# Designing a minibinder for an archaeal PurM-like protein

The target is a PurM-like C-terminal domain-containing protein from Archaea, possibly a single domain of it. The binding site spans a helical stretch around Glu129 to Ile137, a strand-and-loop segment from Thr193 to Tyr200, and neighbouring loops.

Target sequence: MINTAGIGIRNPLLEKNLKKVVEGDGRSLNSRWLDPRNIRPGDKVIVSGPVGEHAMSIMIARGELGFEAPNIKSDAAPLNHLIDEILEVGGIVAAKDPTRGGLASLLNEWSEVTKIGMIIEEEKIPVSEGVRAASEILGIDPLELANEGKVVLAAPPEIARDILEVLRSHPLGKKAEIIGEFTNEYEGVVVKTEIGGLRYLPMPLGDPVPRIC

Starting binder, a helical protein of 94 residues: MSYLELLDDFIERARGAPLLQNAIRYHRRDYERILEQNPERRENASAEITRKEARYFYKRAKRAIDALRSTGNPAVLAFEREVLRPFYDRYVAQ

A model of the two together, with the target as the first chain:
């Protein structure tokens, strides 16, 4: 299990944050870390910003695309200050960076650990126009692309909007969105499309960088 | 000829333009999968694509095609003229 323990080993903000979770809805904690084992149905899924930027920027820098995709830059950034600001407000249940396998891998891992499904709203997931266009040409789901400066949070529904506002006040969280929620209605990760259909978002099988040209 | 068959035919015509082929394949896959997964269409499988659905697919395909214009490949312009514009005129502009 990957978690954010390294950021809060001696961080009293983590203890304060988890205390606020318990005080908020009385849940029992299965972990003293920002660990998916503490997630409950109804918790919201929050992403700190647009996905797919790092992986796509690497492909562009290596000349692997064969077309110009301006305004795609790596999102590489240290997240420790952002995490501290979130913990000052407190009440988040879990946090993880969607690196290898992107959002798709992270959400499926959380669903597998918790045995709780998710419904994710496609139109809420932030993706820049450039990454969107490149992904549609290459046939790669942006949700499978690696990131280096993003965090995904689980938060109780009562405080999710407050957490979103904290994220949006920070340069690294300016385009944060609540993208869905944990639910017992589904097994695994389900995406609600913009036109009303549902699709399964499976665990990625590997790196989604196709051969080009 | 159905829309999916038209897309398949154009994939064959685009052999010299692999980026265009990938874009058309991705568009085709999403068109088929997402429409099949729409609950309202499952209740009326013979229904023609709605304007909302058509707008969704046109927007996505157009975005990819606009990015591919920079390649200068005439097949990109042909796809837009022969496939996307008629699709827009028939299903979106109405």
């Amino acid at each position: 299990m990957i978690n954010t323990a390294g950021i809060g080993i001696r961080n009293p903000l983590l203890e304060k944050n988890l205390k606020k979770v318990v005080e908020g809805d009385g849940r029992s904690l299965n972990s003293r870390w920002l660990d998916p084992r503490n997630i409950r149905p109804g918790d919201k899924v929050i992403v700190s910003g647009p996905v797919g930027e790092h992986a796509m920027s690497i492909m562009i820098a290596r000349g692997e695309l064969g077309f110009e995709a301006p305004n795609i830059k790596s999102d590489a950034a240290p997240l420790n200050h952002l995490i501290d600001e979130i913990l000052e407000v407190g009440g988040i249940v879990a946090a993880k960076d969607p690196t290898r396998g992107g959002l798709a891998s992270l959400l499926n891992e959380w669903s597998e650990v918790t045995k709780i499904g998710m419904i994710i709203e496609e139109e809420k997931i932030p993706v820049s126009e450039g990454v969107r266009a490149a992904s549609e040409i290459l046939g790669i789901d942006p949700l499978e692309l690696a990131n280096e400066g993003k965090v995904v949070l689980a938060a109780p529904p009562e405080i999710a909007r407050d957490i979103l506002e904290v994220l949006r006040s920070h340069p690294l969280g300016k385009k944060a969105e609540i993208i869905g929620e944990f639910t017992n209605e589904y097994e695994g990760v389900v995406v609600k499309t913009e036109i009303g259909g549902l699709r399964y978002l499976p665990m990625p099988l590997g790196d989604p960088v196709p051969r080009i040209c | 000829m159905s829309y999916l068959e038209l897309l398949d035919d154009f994939i064959e015509r685009a052999r010299g333009a692999p980026l265009l082929q990938n874009a058309i394949r991705y568009h085709r896959r999403d068109y088929e999968r997402i429409l099949e997964q729409n609950p309202e269409r499952r209740e009326n499988a013979s229904a023609e694509i709605t304007r909302k659905e058509a707008r969704y697919f046109y927007k996505r395909a157009k975005r990819a095609i606009d990015a591919l214009r920079s390649t200068g490949n005439p097949a990109v312009l042909a796809f837009e003229r022969e496939v996307l514009r008629p699709f827009y005129d028939r299903y979106v502009a109405q």

All structures and changes in binding here are computed, not measured. Each trial makes substitutions in the working design, the best binder so far, and is compared with it.

## Trial 1: F57I + K59R

Q: Binder Phe57 rests against target Ile195, while Lys59 has no steady partner. Would the F57I + K59R variant bind better or worse than the working design?

A: Much worse, by prediction. No reliable complex emerges. The shorter, branched isoleucine may fit poorly where the ring sat, but neither substitution is tested alone.

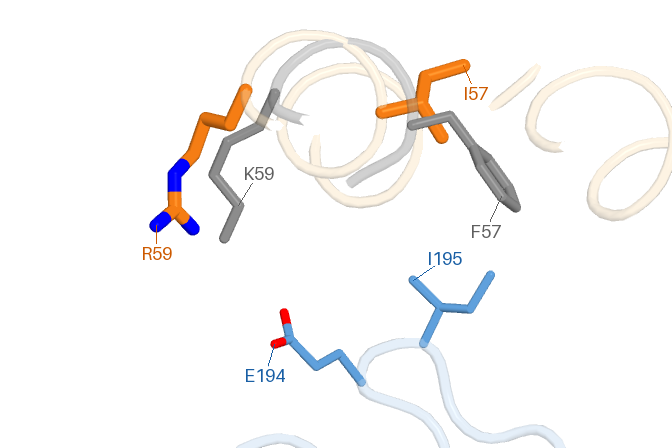
F57I + K59R near target Glu194 and Ile195, with old side chains gray, new ones orange and target residues blue. Here and below, any dashes link polar atoms that lie close in one sampled model; the discussion ignores those that don't recur across predictions.

## Trial 2: Y56K + R63Y + A64G

Q: Binder Tyr56 hydrogen-bonds to target Glu122 and lies against Glu194 and Ile195. Binder Arg63 forms salt bridges with target Glu129 and Glu136, and Ala64 grazes the site. What happens to binding with Y56K + R63Y + A64G?

A: It probably deteriorates sharply. The binder finds no convincing position. Lost aromatic packing, lost charge pairing and a helix-loosening glycine could all contribute.

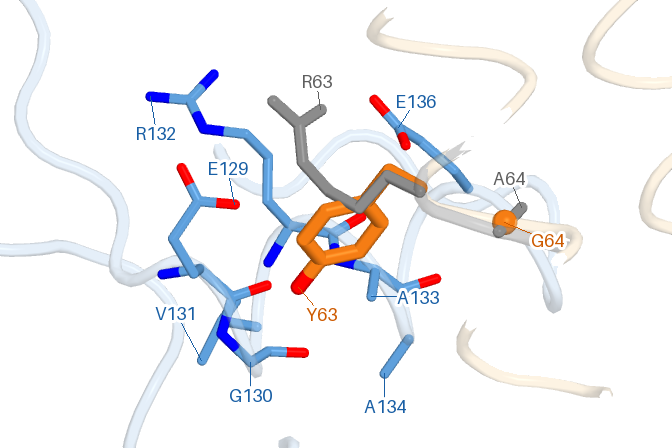
R63Y + A64G near target Glu129, Arg132, Ala133 and Glu136.

## Trial 3: Y26F + P39L

Q: Binder Tyr26 lies against target Glu136 and Gly139, while Pro39 has no lasting contact. How does Y26F + P39L affect complex formation?

A: It is predicted to be disfavoured. Phe26 keeps the same partners and Leu39 finds none. Binder Lys52 replaces Phe57 against target Ile195. These contacts do not explain the decline.

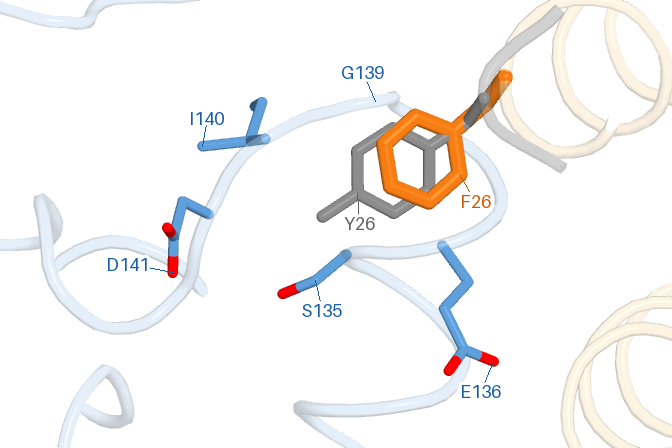
Y26F beside target Glu136, Gly139 and Ile140.

## Trial 4: Y26H + A64R

Q: Binder Tyr26 covers target Glu136 and Gly139, and Ala64 brushes Glu136 and Ile137. True or false: Y26H + A64R weakens binding.

A: True, it is predicted to become far weaker, with no dependable binding arrangement. Arginine may crowd the space alanine occupied, though histidine could also contribute.

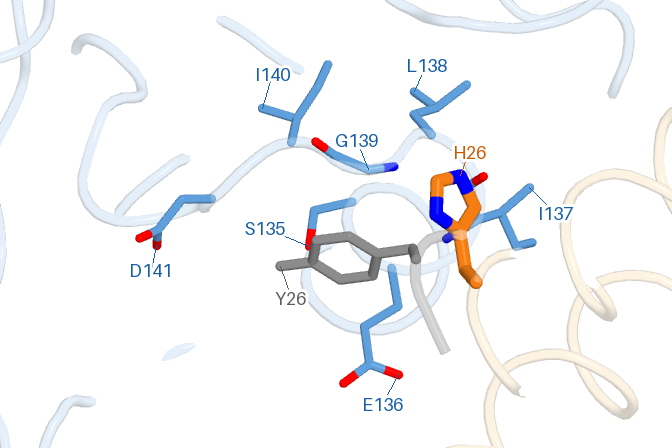
Y26H near target Glu136, Ile137 and Gly139.

## Trial 5: P39Y + S70H

Q: Binder Pro39 has no regular partner, and Ser70 only skims target Phe67 and Glu68. Would P39Y + S70H bind better or worse?

A: Far worse is the prediction, and the complex cannot be placed with confidence. The old contacts offer little explanation, although proline may help shape the binder's third helix.

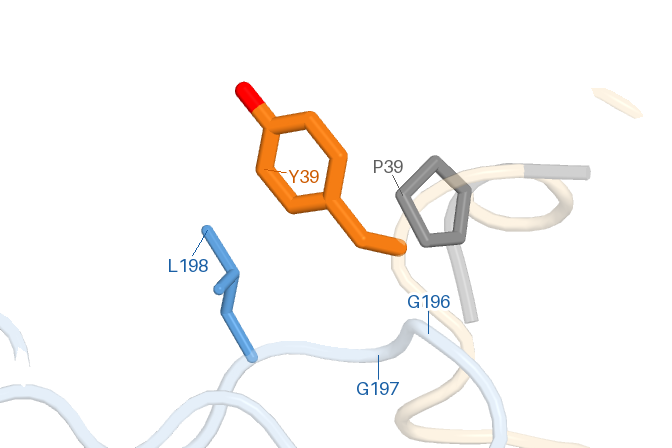
P39Y near target Gly196, Gly197 and Leu198.

## Trial 6: L19V + A64S + T71V

Q: Binder Leu19 sits against target Gly66 and Ile137. Binder Ala64 grazes target Glu136 and Ile137, and Thr71 grazes Gly66 and Phe67. What happens to binding with L19V + A64S + T71V?

A: It probably deteriorates. Val19 trades target Ile137 for Phe67, Ser64 hydrogen-bonds to target Glu136, and Val71 has no steady contact. Binder Arg60 loses its salt bridge. New polar contacts may not repay the lost nonpolar cover on Ile137.

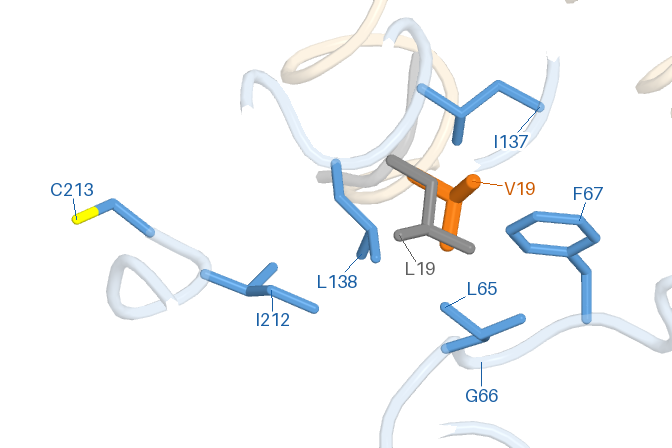
L19V near target Gly66, Phe67 and Ile137.

## Trial 7: Y26R + K59R

Q: Binder Tyr26 meets target Glu136 and Gly139, while Lys59 has no fixed partner. How does Y26R + K59R affect complex formation?

A: It is predicted to be essentially unaffected. Arg26 hydrogen-bonds to the backbone of target Gly139 and lies against Ile140, while Arg59 pairs with target Glu194. Losses elsewhere, including binder Tyr56's hydrogen bond, may cancel these gains. The starting binder remains the working design.

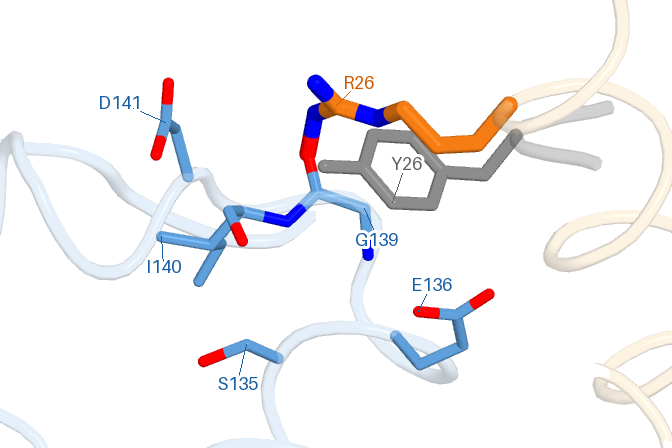
Y26R beside target Glu136, Gly139 and Ile140.

## Trial 8: Q37I + Y56H + R63A

Q: Binder Gln37 just reaches target Leu198, Tyr56 contacts target Glu122, Glu194 and Ile195, and Arg63 pairs with target Glu129 and Glu136. True or false: Q37I + Y56H + R63A weakens binding.

A: True, predicted binding falls steeply and no credible complex forms. As in trial 2, Tyr56 and Arg63 go together, suggesting that at least one matters.

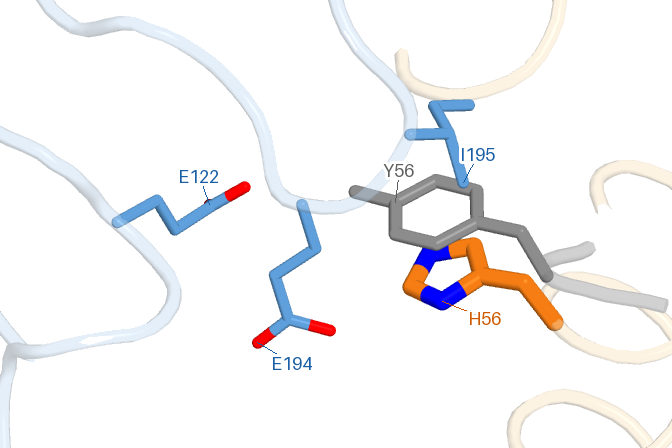
Y56H near target Glu122, Glu194 and Ile195.

## Trial 9: Q37L + R41M

Q: Binder Gln37 makes glancing contact with target Leu198, and Arg41 has no steady partner. Would Q37L + R41M bind better or worse?

A: Better, by prediction, and this becomes the working design. Leu37 nestles against target Leu198, Arg199 and Tyr200, while Met41 brushes Gly196 and Gly197. Binder Asp30 gains a salt bridge with target Arg199, and Tyr31 takes over from Phe57 on target Ile195. Burying nonpolar surface along the strand plausibly helps, though the substitutions share the credit.

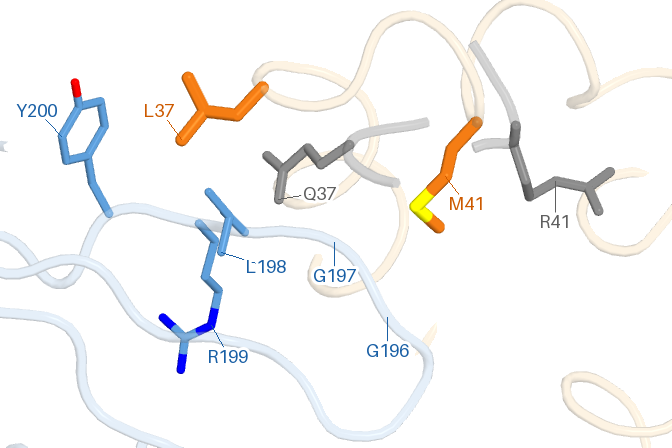
Q37L + R41M along target Gly196 to Tyr200.

## Trial 10: Y56L + R63K + S70H

Q: Binder Tyr56 rests on target Glu194 and Ile195, Arg63 bridges target Glu129 and Glu136, and Ser70 meets target Glu68. What happens to binding with Y56L + R63K + S70H?

A: It probably deteriorates greatly. Leu56 keeps only target Ile195 and Lys63 only Glu129. His70 adds target Phe67, which binder Thr71 loses. Lysine's single amino group may be unable to span two glutamates as arginine does, but the other substitutions cloud the cause.

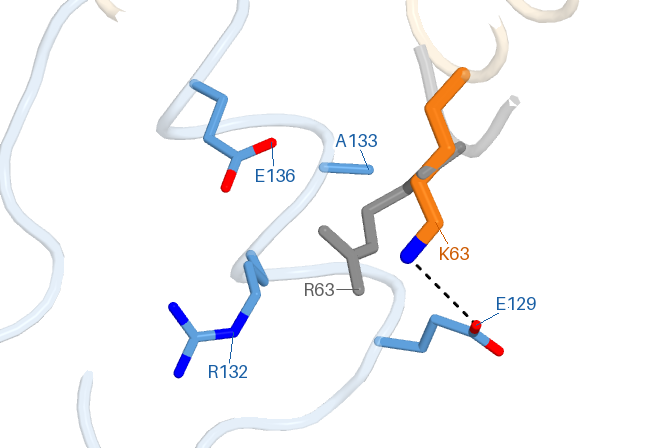
R63K near target Glu129, Arg132, Ala133 and Glu136.

## Trial 11: R33L + R60A

Q: Binder Arg33 sits near target Arg199, and binder Arg60 forms a salt bridge with target Glu136. How does R33L + R60A affect complex formation?

A: It is predicted to be favoured, and both substitutions join the working design. Leu33 lightly touches target Leu198 and Arg199. Ala60 loses contact, but binder His27 now hydrogen-bonds to target Glu136. Relief of repulsion between arginines may help, with histidine making up for the lost bridge.

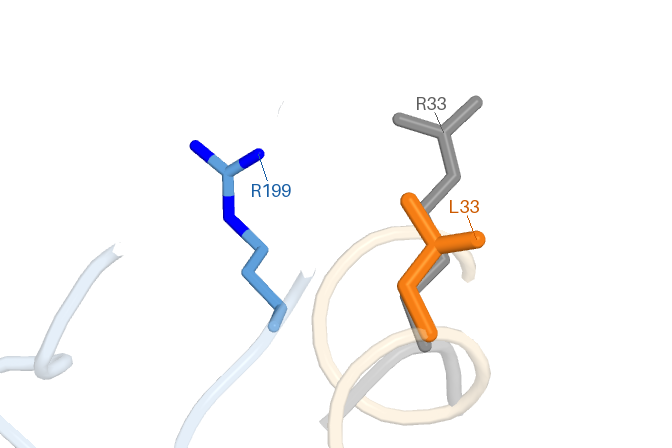
R33L beside target Arg199.

## Trial 12: H27Q + L37V

Q: Binder His27 hydrogen-bonds to and leans on target Glu136, while Leu37 covers target Leu198, Arg199 and Tyr200. True or false: H27Q + L37V weakens binding.

A: False; predicted binding barely shifts, and the working design stays. Gln27 keeps the hydrogen bond, and Val37 still meets target Leu198 and Tyr200. Each apparently preserves the essential chemistry.

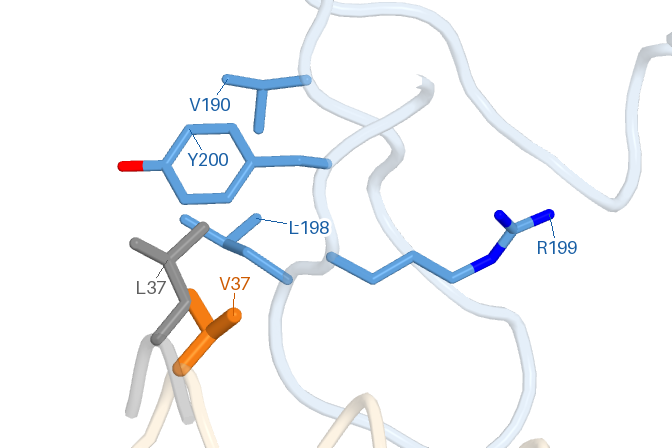
L37V near target Leu198, Arg199 and Tyr200.

## Trial 13: D30M + E82D

Q: Binder Asp30 pairs with target Arg199 but lies near the like-charged target Glu122. Binder Glu82 has no lasting contact. Would D30M + E82D bind better or worse?

A: Much worse, by prediction, with no trustworthy complex. A salt bridge goes, but that need not be the cause: aspartate suits helices less well than glutamate and might unsettle the binder at position 82.

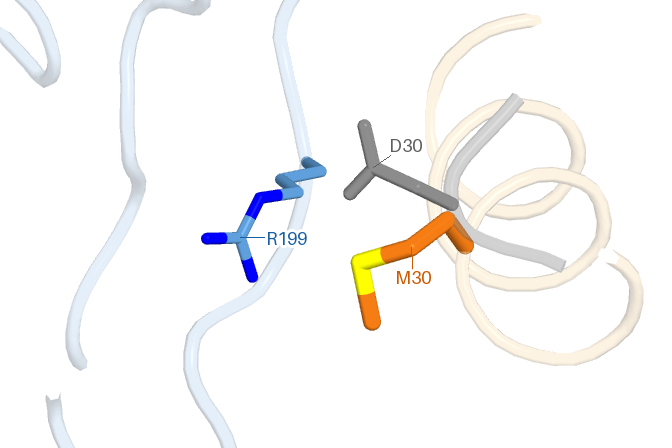
D30M beside target Arg199.

## Trial 14: Y31N + R63P

Q: Binder Tyr31 lies on target Ile195, and Arg63 pairs with target Glu129 and Glu136. What happens to binding with Y31N + R63P?

A: It probably deteriorates severely, and the binder has no well-defined placement. Asparagine offers little nonpolar surface, while proline removes the charge and probably distorts the fourth helix.

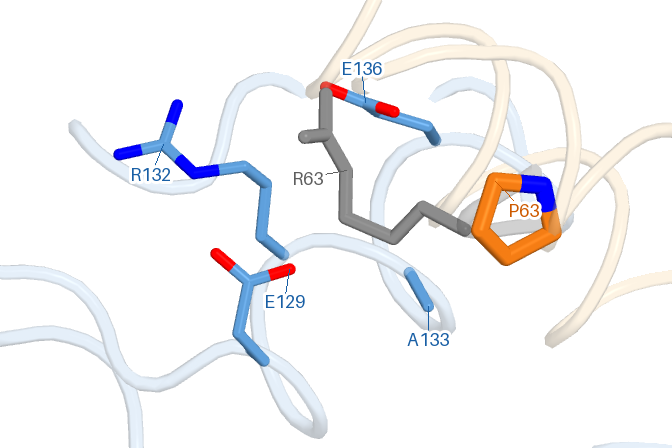
R63P near target Glu129, Arg132, Ala133 and Glu136.

## Trial 15: N38W + A67V

Q: Binder Asn38 rests on target Gly197 and hydrogen-bonds to the Leu198 backbone. Binder Ala67 skims target Phe67, Glu68, Ala133 and Ile137. How does N38W + A67V affect complex formation?

A: It is predicted to be strongly disfavoured, leaving no reliable complex. Both side chains grow and may overfill their spaces, and asparagine's hydrogen bond is probably lost.

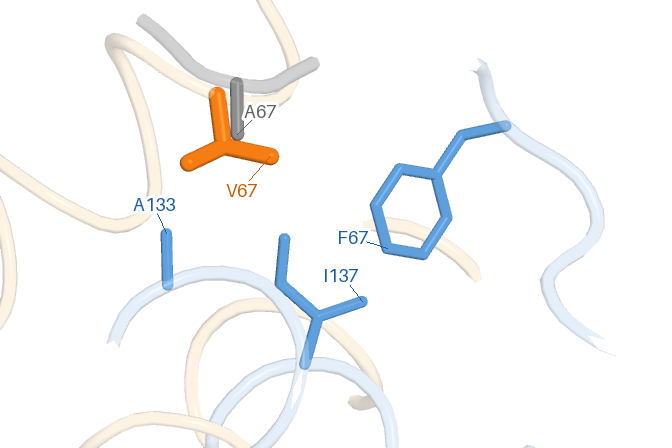
A67V near target Phe67, Ala133 and Ile137.

## Trial 16: D30M + A61M + R81E

Q: Binder Asp30 pairs with target Arg199 near target Glu122, while binder Ala61 and Arg81 have no steady partners. True or false: D30M + A61M + R81E weakens binding.

A: False, predicted binding strengthens, and this becomes the working design. Met30 lies against target Arg199, and the repulsion from Glu122 is gone. Met61 and Glu81 stay off the target, so any effect of theirs is likely indirect. D30M also appears in trial 13, so its companions evidently matter, and it cannot take sole credit.

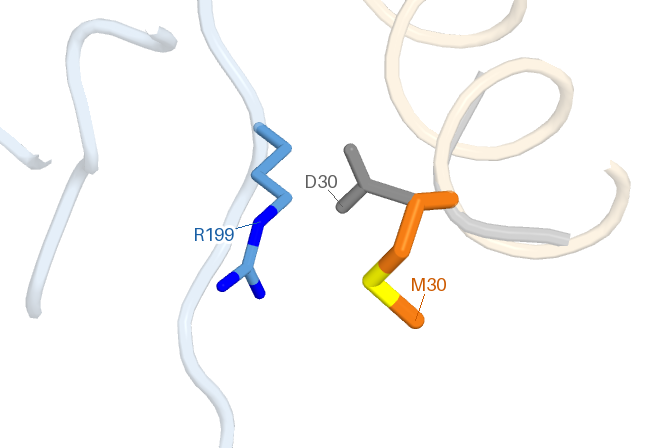
D30M beside target Arg199.

## The final design

The best design overall comes from trial 16 and carries D30M + R33L + Q37L + R41M + R60A + A61M + R81E. It is predicted to bind far better than the starting binder, with a confidently modelled interface.

Final sequence: MSYLELLDDFIERARGAPLLQNAIRYHRRMYELILELNPEMRENASAEITRKEARYFYKAMKRAIDALRSTGNPAVLAFEEEVLRPFYDRYVAQ

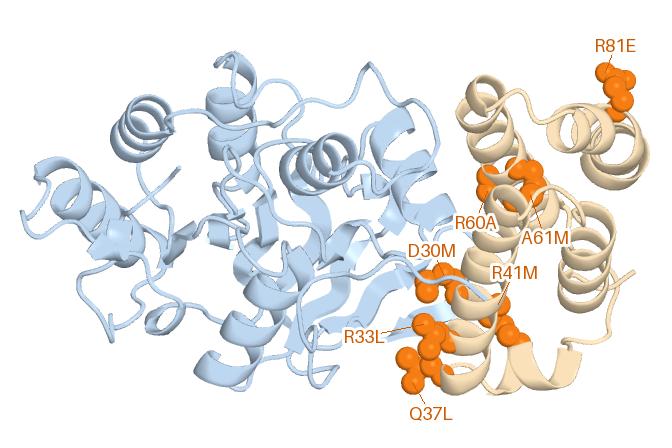
The final complex, with the target pale blue, the binder pale orange and side chains that differ from the start as orange spheres.

## What this target wants

The predictions favour nonpolar cover along the target's Thr193 to Tyr200 segment. Binder Tyr31, Ile34 and Tyr56 gather around target Ile195, and leucine or valine at binder position 37 meets Leu198 and Tyr200. Binder Asn38 adds a backbone hydrogen bond. Near target Arg199, the best design uses uncharged Met30 and Leu33.

On the target's helix, the predictions favour binder Arg63 facing Glu136, a hydrogen-bonding histidine or glutamine at position 27, and Leu19 against target Ile137. Tyrosine at binder position 26 suits the surface around target Gly139, and arginine appears tolerable there.

They argue against replacing binder Arg63, Tyr56 or Pro39, enlarging Asn38, Ala64, Ala67 or Ser70, and placing positive charge beside target Arg199. Every trial combines substitutions, so each of these preferences remains an inference.